An arginine sits midway along a helix of this bacterial GNAT family acetyltransferase, a long, charged side chain among small alanines. That helix and a neighboring strand form the site for a nanobody, whose mutations we follow here. Every structure and change in binding described below is a computer prediction, not a laboratory observation.

The target sequence: MWHACGLTRPWNDPRADLDQARAGATSTVLVARRAGVVVGTVMAGVDGHRGWVYYLGVQPGEQGRGLGSALLRAAEAWLGAHGARKVQLMVRTGNPVSGFYAGHGYAVQDCLVLGRWLEPAAG

The starting nanobody: QVQLQESGGGLVQPGGSLRLSCAASGFTGPILVASWVRQAPGEGREWVSDIIWSTGRTFYADSVKGRFTIARDNVKNTLYLLMDSLKSDDTAVYYCARYTLTRRGGILYLDIHWGQGTQVTVSS

Predicted complex (target, then binder):
């Protein structure tokens, strides 16, 4: 079963998933600021049973200062408040940021991520 | 107005211990995370440790695991870093940080407040 990767919905009542989407926000954007200046962002979303983090970014001058960790913890807090019991994300192969997530307890899941374009390239 | 004041730094022998404190004053709103970050001479800042203010959950950089302990006192509104088994590589200015979370227009804002820093010097 694909549940470990977070790419499939749990095998449960589809009405519960629909009701979750209708009842409230399924995603949010968190913006980190220092003295009014945006220095980092992250997006979090709940797909009906799992949490996802994507687009975590920290300006180069702010890297290594704990800002990424704070953004990640804020996203996780939001996800927990919105019903997520597990959070997942995808990191491109070779991206050195993977060590950052491992340090925060994120582990590689024993599954493949498979994708398909639903629309042709701009045409 | 938020003010963060570190104290407890100083000169210590290798293998020694220090206890840093960071007192907060002013109205800061909801605190999500408090942190210690250090900056060695001529280097950028390096994250050391986080604590989730509400739950007390802690996180550490690999370089300090098992040697440093972060703690907070919710009543005194104070953050601590207990540093044991200090090495020359730990020589740095240590800054506390506080991250507050506010919501405006469907966007969550994480505002960063920094202390002034306290010097820790481990003689080799």
């Amino acid at each position: 079963m694909w549940h470990a990767c977070g790419l499939t919905r749990p095998w449960n009542d589809p009405r519960a998933d629909l009701d979750q989407a209708r009842a409230g926000a399924t995603s949010t954007v968190l913006v980190a600021r220092r003295a009014g200046v945006v220095v980092g962002t992250v997006m979090a979303g709940v797909d009906g049973h799992r949490g996802w983090v994507y687009y975590l970014g920290v300006q180069p001058g702010e890297q290594g200062r704990g800002l990424g960790s704070a953004l990640l913890r804020a996203a996780e807090a939001w996800l927990g408040a919105h019903g997520a019991r597990k959070v997942q994300l995808m990191v491109r192969t070779g991206n050195p940021v993977s060590g950052f997530y491992a340090g925060h307890g994120y582990a590689v899941q024993d599954c493949l991520v498979l994708g398909r374009w639903l629309e042709p390239a701009a045409g | 107005q938020v003010q963060l004041q570190e104290s407890g730094g100083g000169l210590v022998q290798p293998g020694g211990s220090l206890r840093l404190s960071c007192a907060a004053s002013g109205f800061t709103g909801p605190i999500l995370v408090a942190s210690w970050v250090r900056q060695a001479p001529g280097e950028g800042r390096e994250w050391v440790s986080d604590i989730i203010w509400s739950t007390g959950r802690t996180f550490y950089a690999d370089s300090v695991k098992g040697r440093f302990t972060i703690a907070r006192d919710n009543v005194k509104n104070t953050l601590y870093l207990l540093m044991d088994s200090l090495k020359s590589d730990d020589t740095a200015v240590y800054y506390c940080a506080r991250y507050t979370l506010t919501r405006r227009g469907g966007i969550l804002y994480l505002d960063i407040h920094w202390g002034q820093g306290t010097q820790v010097t481990v003689s080799s």

Residues are numbered sequentially along each chain, not by an antibody scheme. At the start, the binder's CDR3 loop pairs with the strand, its L108, L110 and I112 making backbone hydrogen bonds to target V29, V31 and R33. Binder V33, D50, I52 and F59 surround the helix arginine, R73, and D50 forms a salt bridge with it. Each design mutates the best nanobody so far, called the parent sequence.

We begin with L32I/D111S, and predicted affinity decreases. In the parent, binder L32 rests on target A74, while binder D111 forms a salt bridge with target R33. Serine cannot supply that charge, and isoleucine branches closer to the backbone than leucine. Either could matter, but the design has no reliable pose to inspect, and neither mutation is kept.

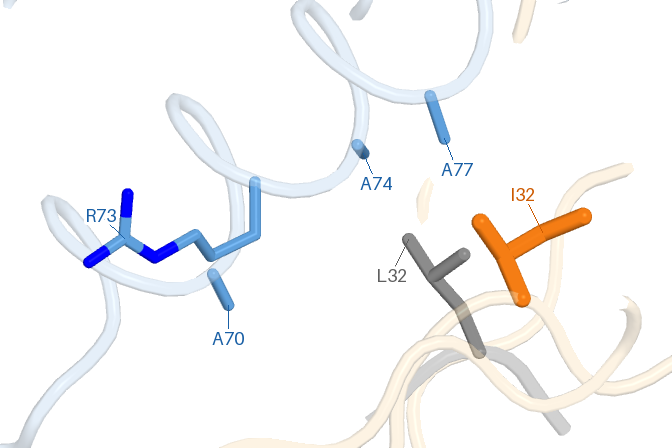
L32I near target A70, R73, A74 and A77, with the old side chain in gray, the new one in orange and target residues in blue. The close-ups each come from a single predicted structure, whose polar contacts are dashed; the discussion ignores those that don't recur across predictions.

Y109W is predicted to be tolerated. Tryptophan lies against target V31 and R33 just as tyrosine does, so either aromatic side chain seems able to cover this part of the strand. With no clear gain, Y109 stays.

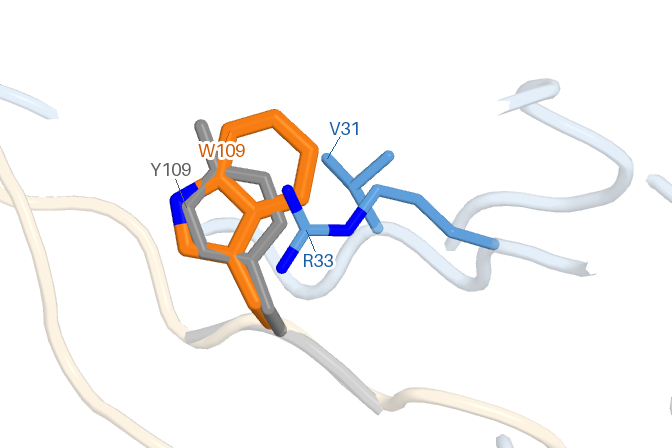
Y109W beside target V31 and R33.

With D50P/I107M/L110Q, computed binding goes down sharply, and the binder cannot be placed with confidence. Proline removes the charge that pairs with target R73, and methionine replaces an isoleucine touching target V31. Glutamine puts a polar amide where leucine nestles among target A32, A70 and L71. The lost charge and the polarity mismatch are plausible causes, though their effects cannot be separated.

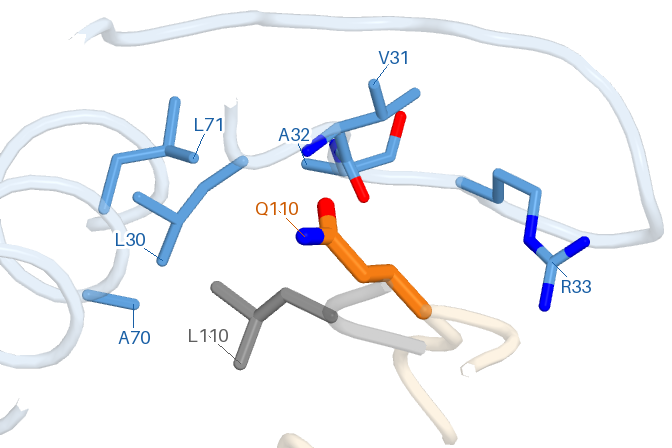
L110Q laid onto the parent's pose, among target L30, V31, A32, R33, A70 and L71.

The design I52R/T100I/L108N scores above the parent sequence. Where binder I52 leans on target R73, the new arginine forms a salt bridge with target E76 and touches A77, which may offset having R73's like charge nearby. Binder N108 gives up leucine's contacts with target L30 and W78 and its backbone bond to V29, but gains a hydrogen bond to T28. Position 100 makes no lasting contact either way. The whole pose also shifts, so no single mutation can take the credit. All three carry forward.

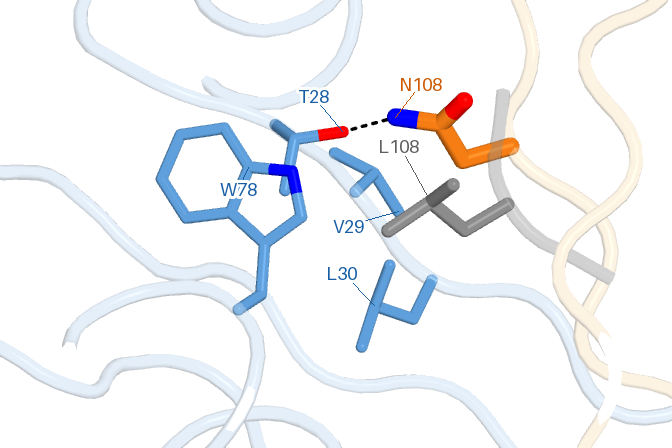
L108N with target T28, V29, L30 and W78.

Next comes G29F, in CDR1, and predicted affinity increases. Neither residue holds a contact with the target, so direct packing does not explain the result. Elsewhere, binder N108 regains its backbone bond to target V29, binder W47 and L110 pick up target H104 and L71 respectively, and binder Y99 loses target A74. Replacing a flexible glycine may help indirectly by settling the loop. F29 joins the parent sequence.

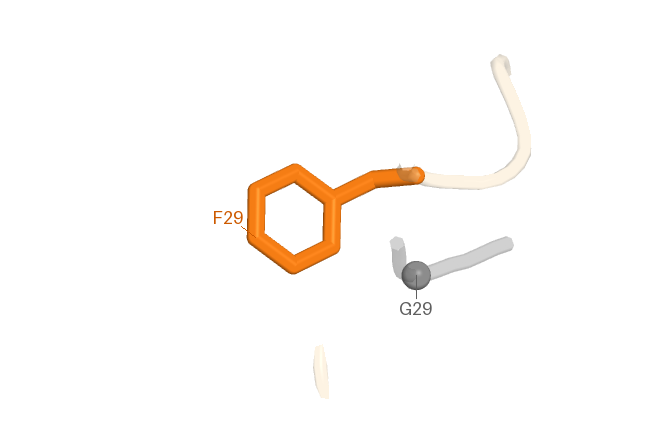
G29F, with no target residue close enough to draw.

D50Y/Y109M is predicted to be highly damaging, and no dependable pose emerges. Tyrosine at 50 replaces the salt bridge partner of target R73 with a bulky, neutral ring, while methionine at 109 removes the aromatic surface over target V31 and R33. Both designs that replace D50 have fared very poorly, which hints that its charge matters, although neither changes it alone.

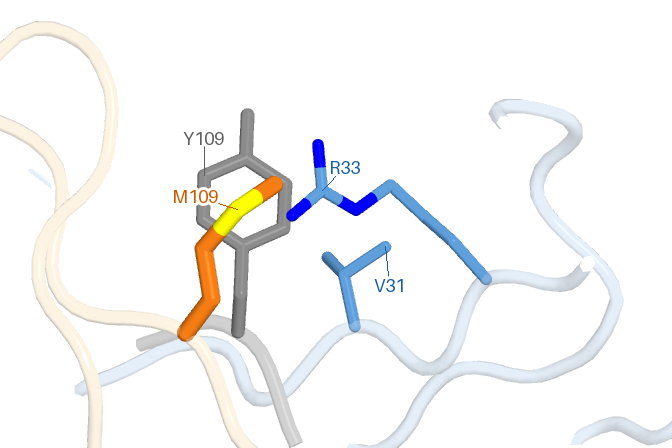
Y109M laid onto the parent's pose, beside target V31 and R33.

F59Y/Y99H scores far below the parent sequence. Binder position 59 has no persistent contact before or after, and H99 touches target A70 as tyrosine does. Binder N108 loses its backbone bond to target V29, but the contacts hardly account for so large a drop. One possibility is that the smaller, more polar histidine ring is a poor match for the helix's alanines.

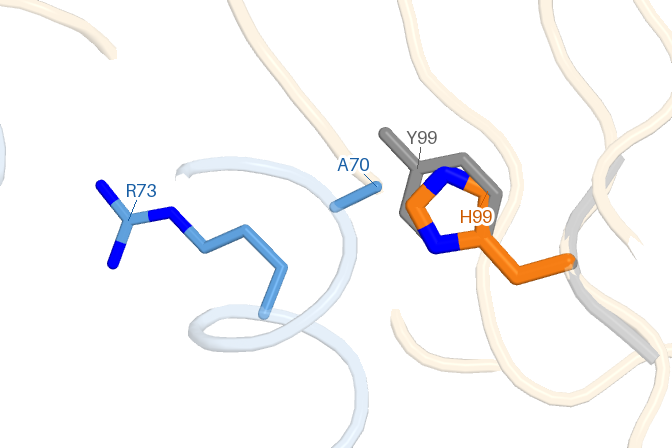
Y99H near target A70 and R73.

For V33I/R52T, predicted affinity decreases steeply. Binder V33 only grazes the helix, and the larger isoleucine settles against target A70 and R73. Threonine at 52, however, is short and neutral, and loses both the salt bridge to target E76 and the contact with A77. That loss may well outweigh the added packing, though I33 could also be at fault.

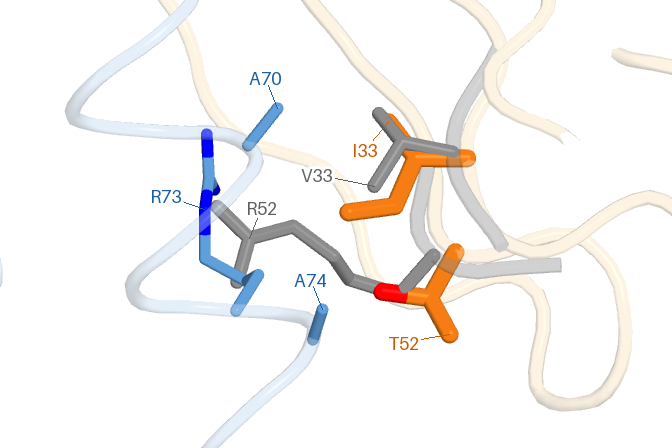
V33I and R52T near target A70, R73 and A74, with the parent laid onto the new pose.

With Y99L/G106Q, computed binding goes up. Leucine at 99 keeps the contact with target A70 and adds A74, a natural match between an aliphatic side chain and alanine methyl groups. Binder G106 merely brushes target R22, whereas Q106 makes a hydrogen bond to target T28 that involves the backbone. Binder L110 and W114 also gain contacts, with target A70 and G66 respectively. Both mutations enter the parent sequence.

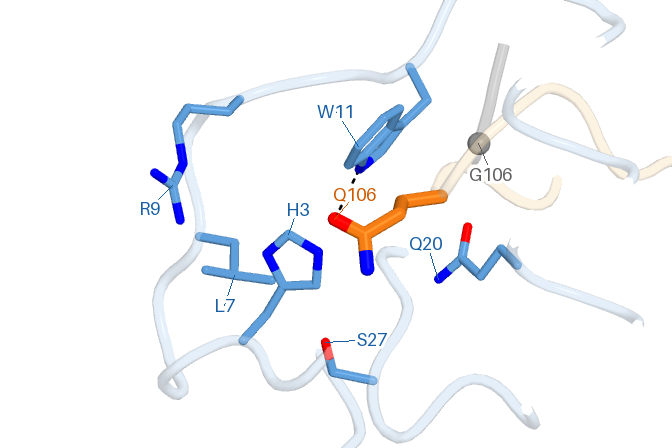
G106Q with the parent laid onto the new pose, showing target H3, L7, R9, W11, Q20 and S27.

The reversal L99Y leaves predicted affinity about the same. Tyrosine touches target A70 but not A74, so that extra contact appears to be worth little. Since this design retains Q106, it points to G106Q as the main source of the preceding gain. The parent keeps L99.

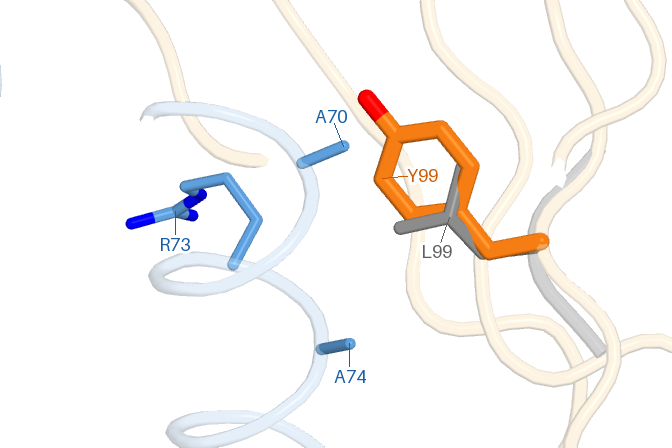
L99Y beside target A70, R73 and A74.

L32A scores about level with the parent sequence. Leucine lies against target A74 and A77, while alanine only just reaches A77. This CDR1 packing seems dispensable, a reminder that a visible contact need not contribute much. The mutation is not adopted.

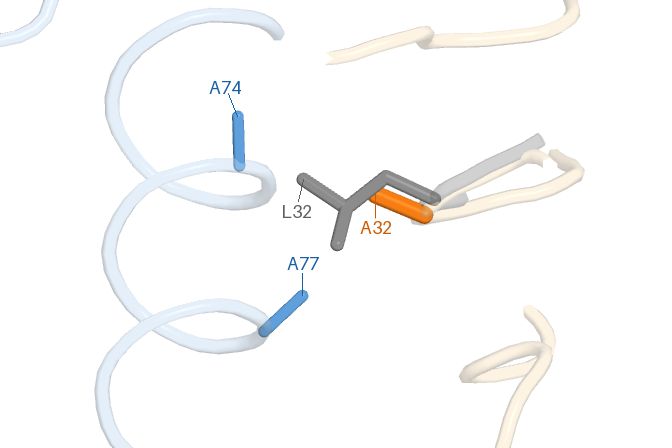
L32A next to target A74 and A77.

L99G/Q106G/N108H is predicted to be severely damaging, leaving no trustworthy pose. Glycine at 99 removes the side chain that covers target A70 and A74. The other two mutations alter the residues bonded to target T28, and N108 also pairs with target V29 and V31. Two new glycines could loosen CDR3, and histidine may not fit where asparagine does.

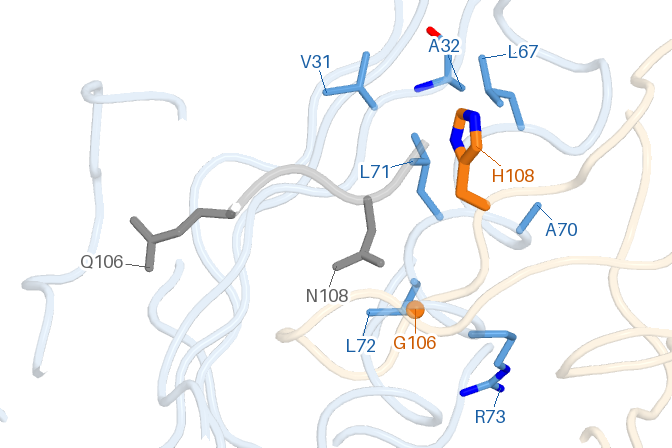
N108H and Q106G laid onto the parent's pose, with target V31, A32, L67, A70, L71, L72 and R73.

R52I/Q106G/N108L restores three starting residues, and computed binding goes down a long way. Binder I52 still touches target A77 but cannot form the salt bridge with E76. Binder G106 loses its hold on the target, and L108 trades hydrogen bonds to target T28 and V29 for packing against T28 and W78. Taken together, these polar links appear more valuable than the nonpolar contacts that replace them.

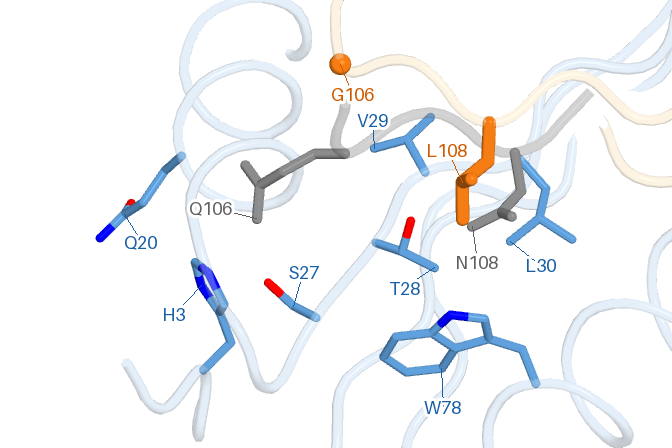
N108L and Q106G with target residues including S27, T28, V29, L30 and W78.

The combination L99N/L101I/R104H scores far below the parent sequence. Asparagine at 99 makes a hydrogen bond to the backbone of target A70 but gives up leucine's packing against A70 and A74. Isoleucine at 101 keeps target L30 and loses W78, while position 104 stays uninvolved. Binder D111 gains a salt bridge to target R33, yet the thinner hydrophobic packing probably costs more than the new polar bonds return.

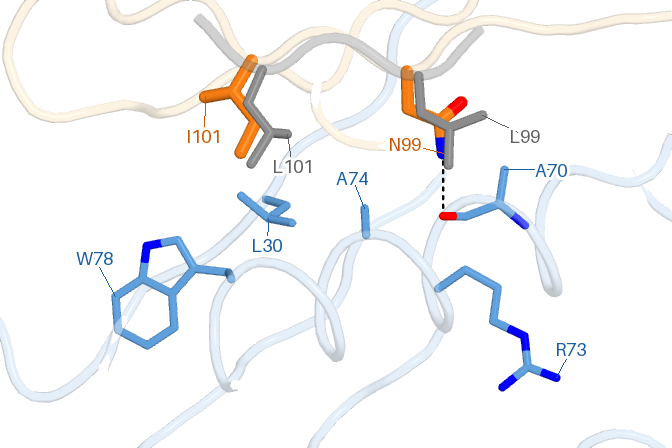
L99N and L101I among target L30, A70, R73, A74 and W78.

With R52E alone, predicted affinity decreases. On paper the swap is attractive, since glutamate turns a like-charge encounter with target R73 into a salt bridge. But the links to target E76 and A77 disappear, and binder W47 loses its contact with R73. Because binder D50 already pairs with R73, a second acid there may add less than a base that engages E76.

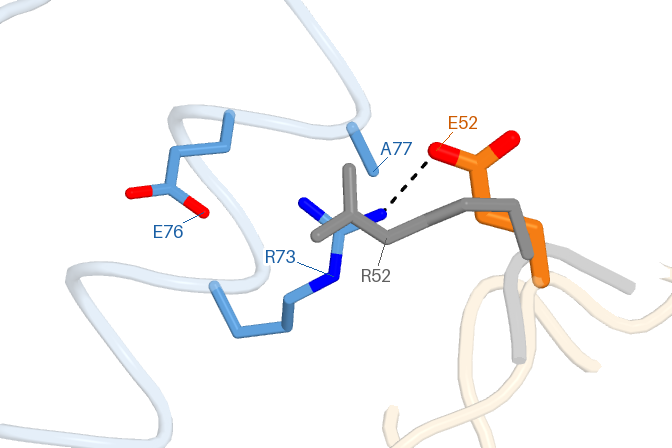
R52E with target R73, E76 and A77.

R104Y/G105S is predicted to be damaging. Neither position has a stable target contact before or after, and the only contact lost is between binder N108 and target L30, so the interface offers little explanation. The loop may need glycine's backbone freedom to turn here. The parent sequence stays as it is.

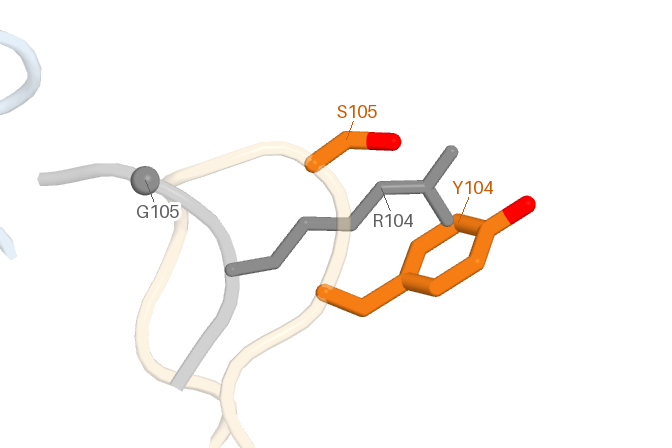
G105S and R104Y with the parent laid onto the new pose and no target residue near enough to draw.

The best design overall is the one produced by Y99L/G106Q. It carries G29F/I52R/Y99L/T100I/G106Q/L108N, its predicted binding is far above that of the starting nanobody, and its interface is modelled with confidence.

Its sequence: QVQLQESGGGLVQPGGSLRLSCAASGFTFPILVASWVRQAPGEGREWVSDIRWSTGRTFYADSVKGRFTIARDNVKNTLYLLMDSLKSDDTAVYYCARLILTRRGQINYLDIHWGQGTQVTVSS

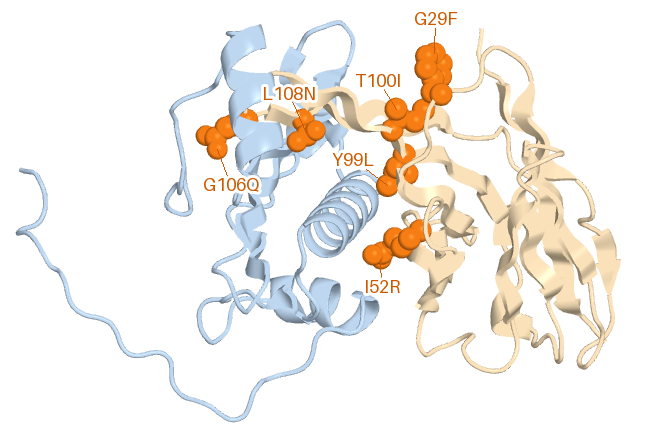
The final complex, with the target in pale blue, the binder in pale orange and side chains that differ from the start as orange spheres.

For this target, the predictions favor a CDR3 that pairs with the strand, through backbone bonds from binder 108 and 110 to target V29 and V31, with polar Q106 and N108 engaging target T28. Around that pairing they favor hydrophobic cover: binder L101 against target L30 and W78, binder L110 against the helix, tyrosine or tryptophan at 109, and leucine or tyrosine at 99. The helix's two charges are best met separately, with an acid at binder 50 for target R73 and an arginine at binder 52 for target E76. Phenylalanine at binder 29 appears to help indirectly, and position 32 can be small.

The predictions argue against an acid at binder 52. With less certainty, because these mutations come in groups, they also discourage replacing binder D50, putting small polar residues at 99 or an amide at 110, adding glycines to CDR3, and altering the loop at 104 and 105.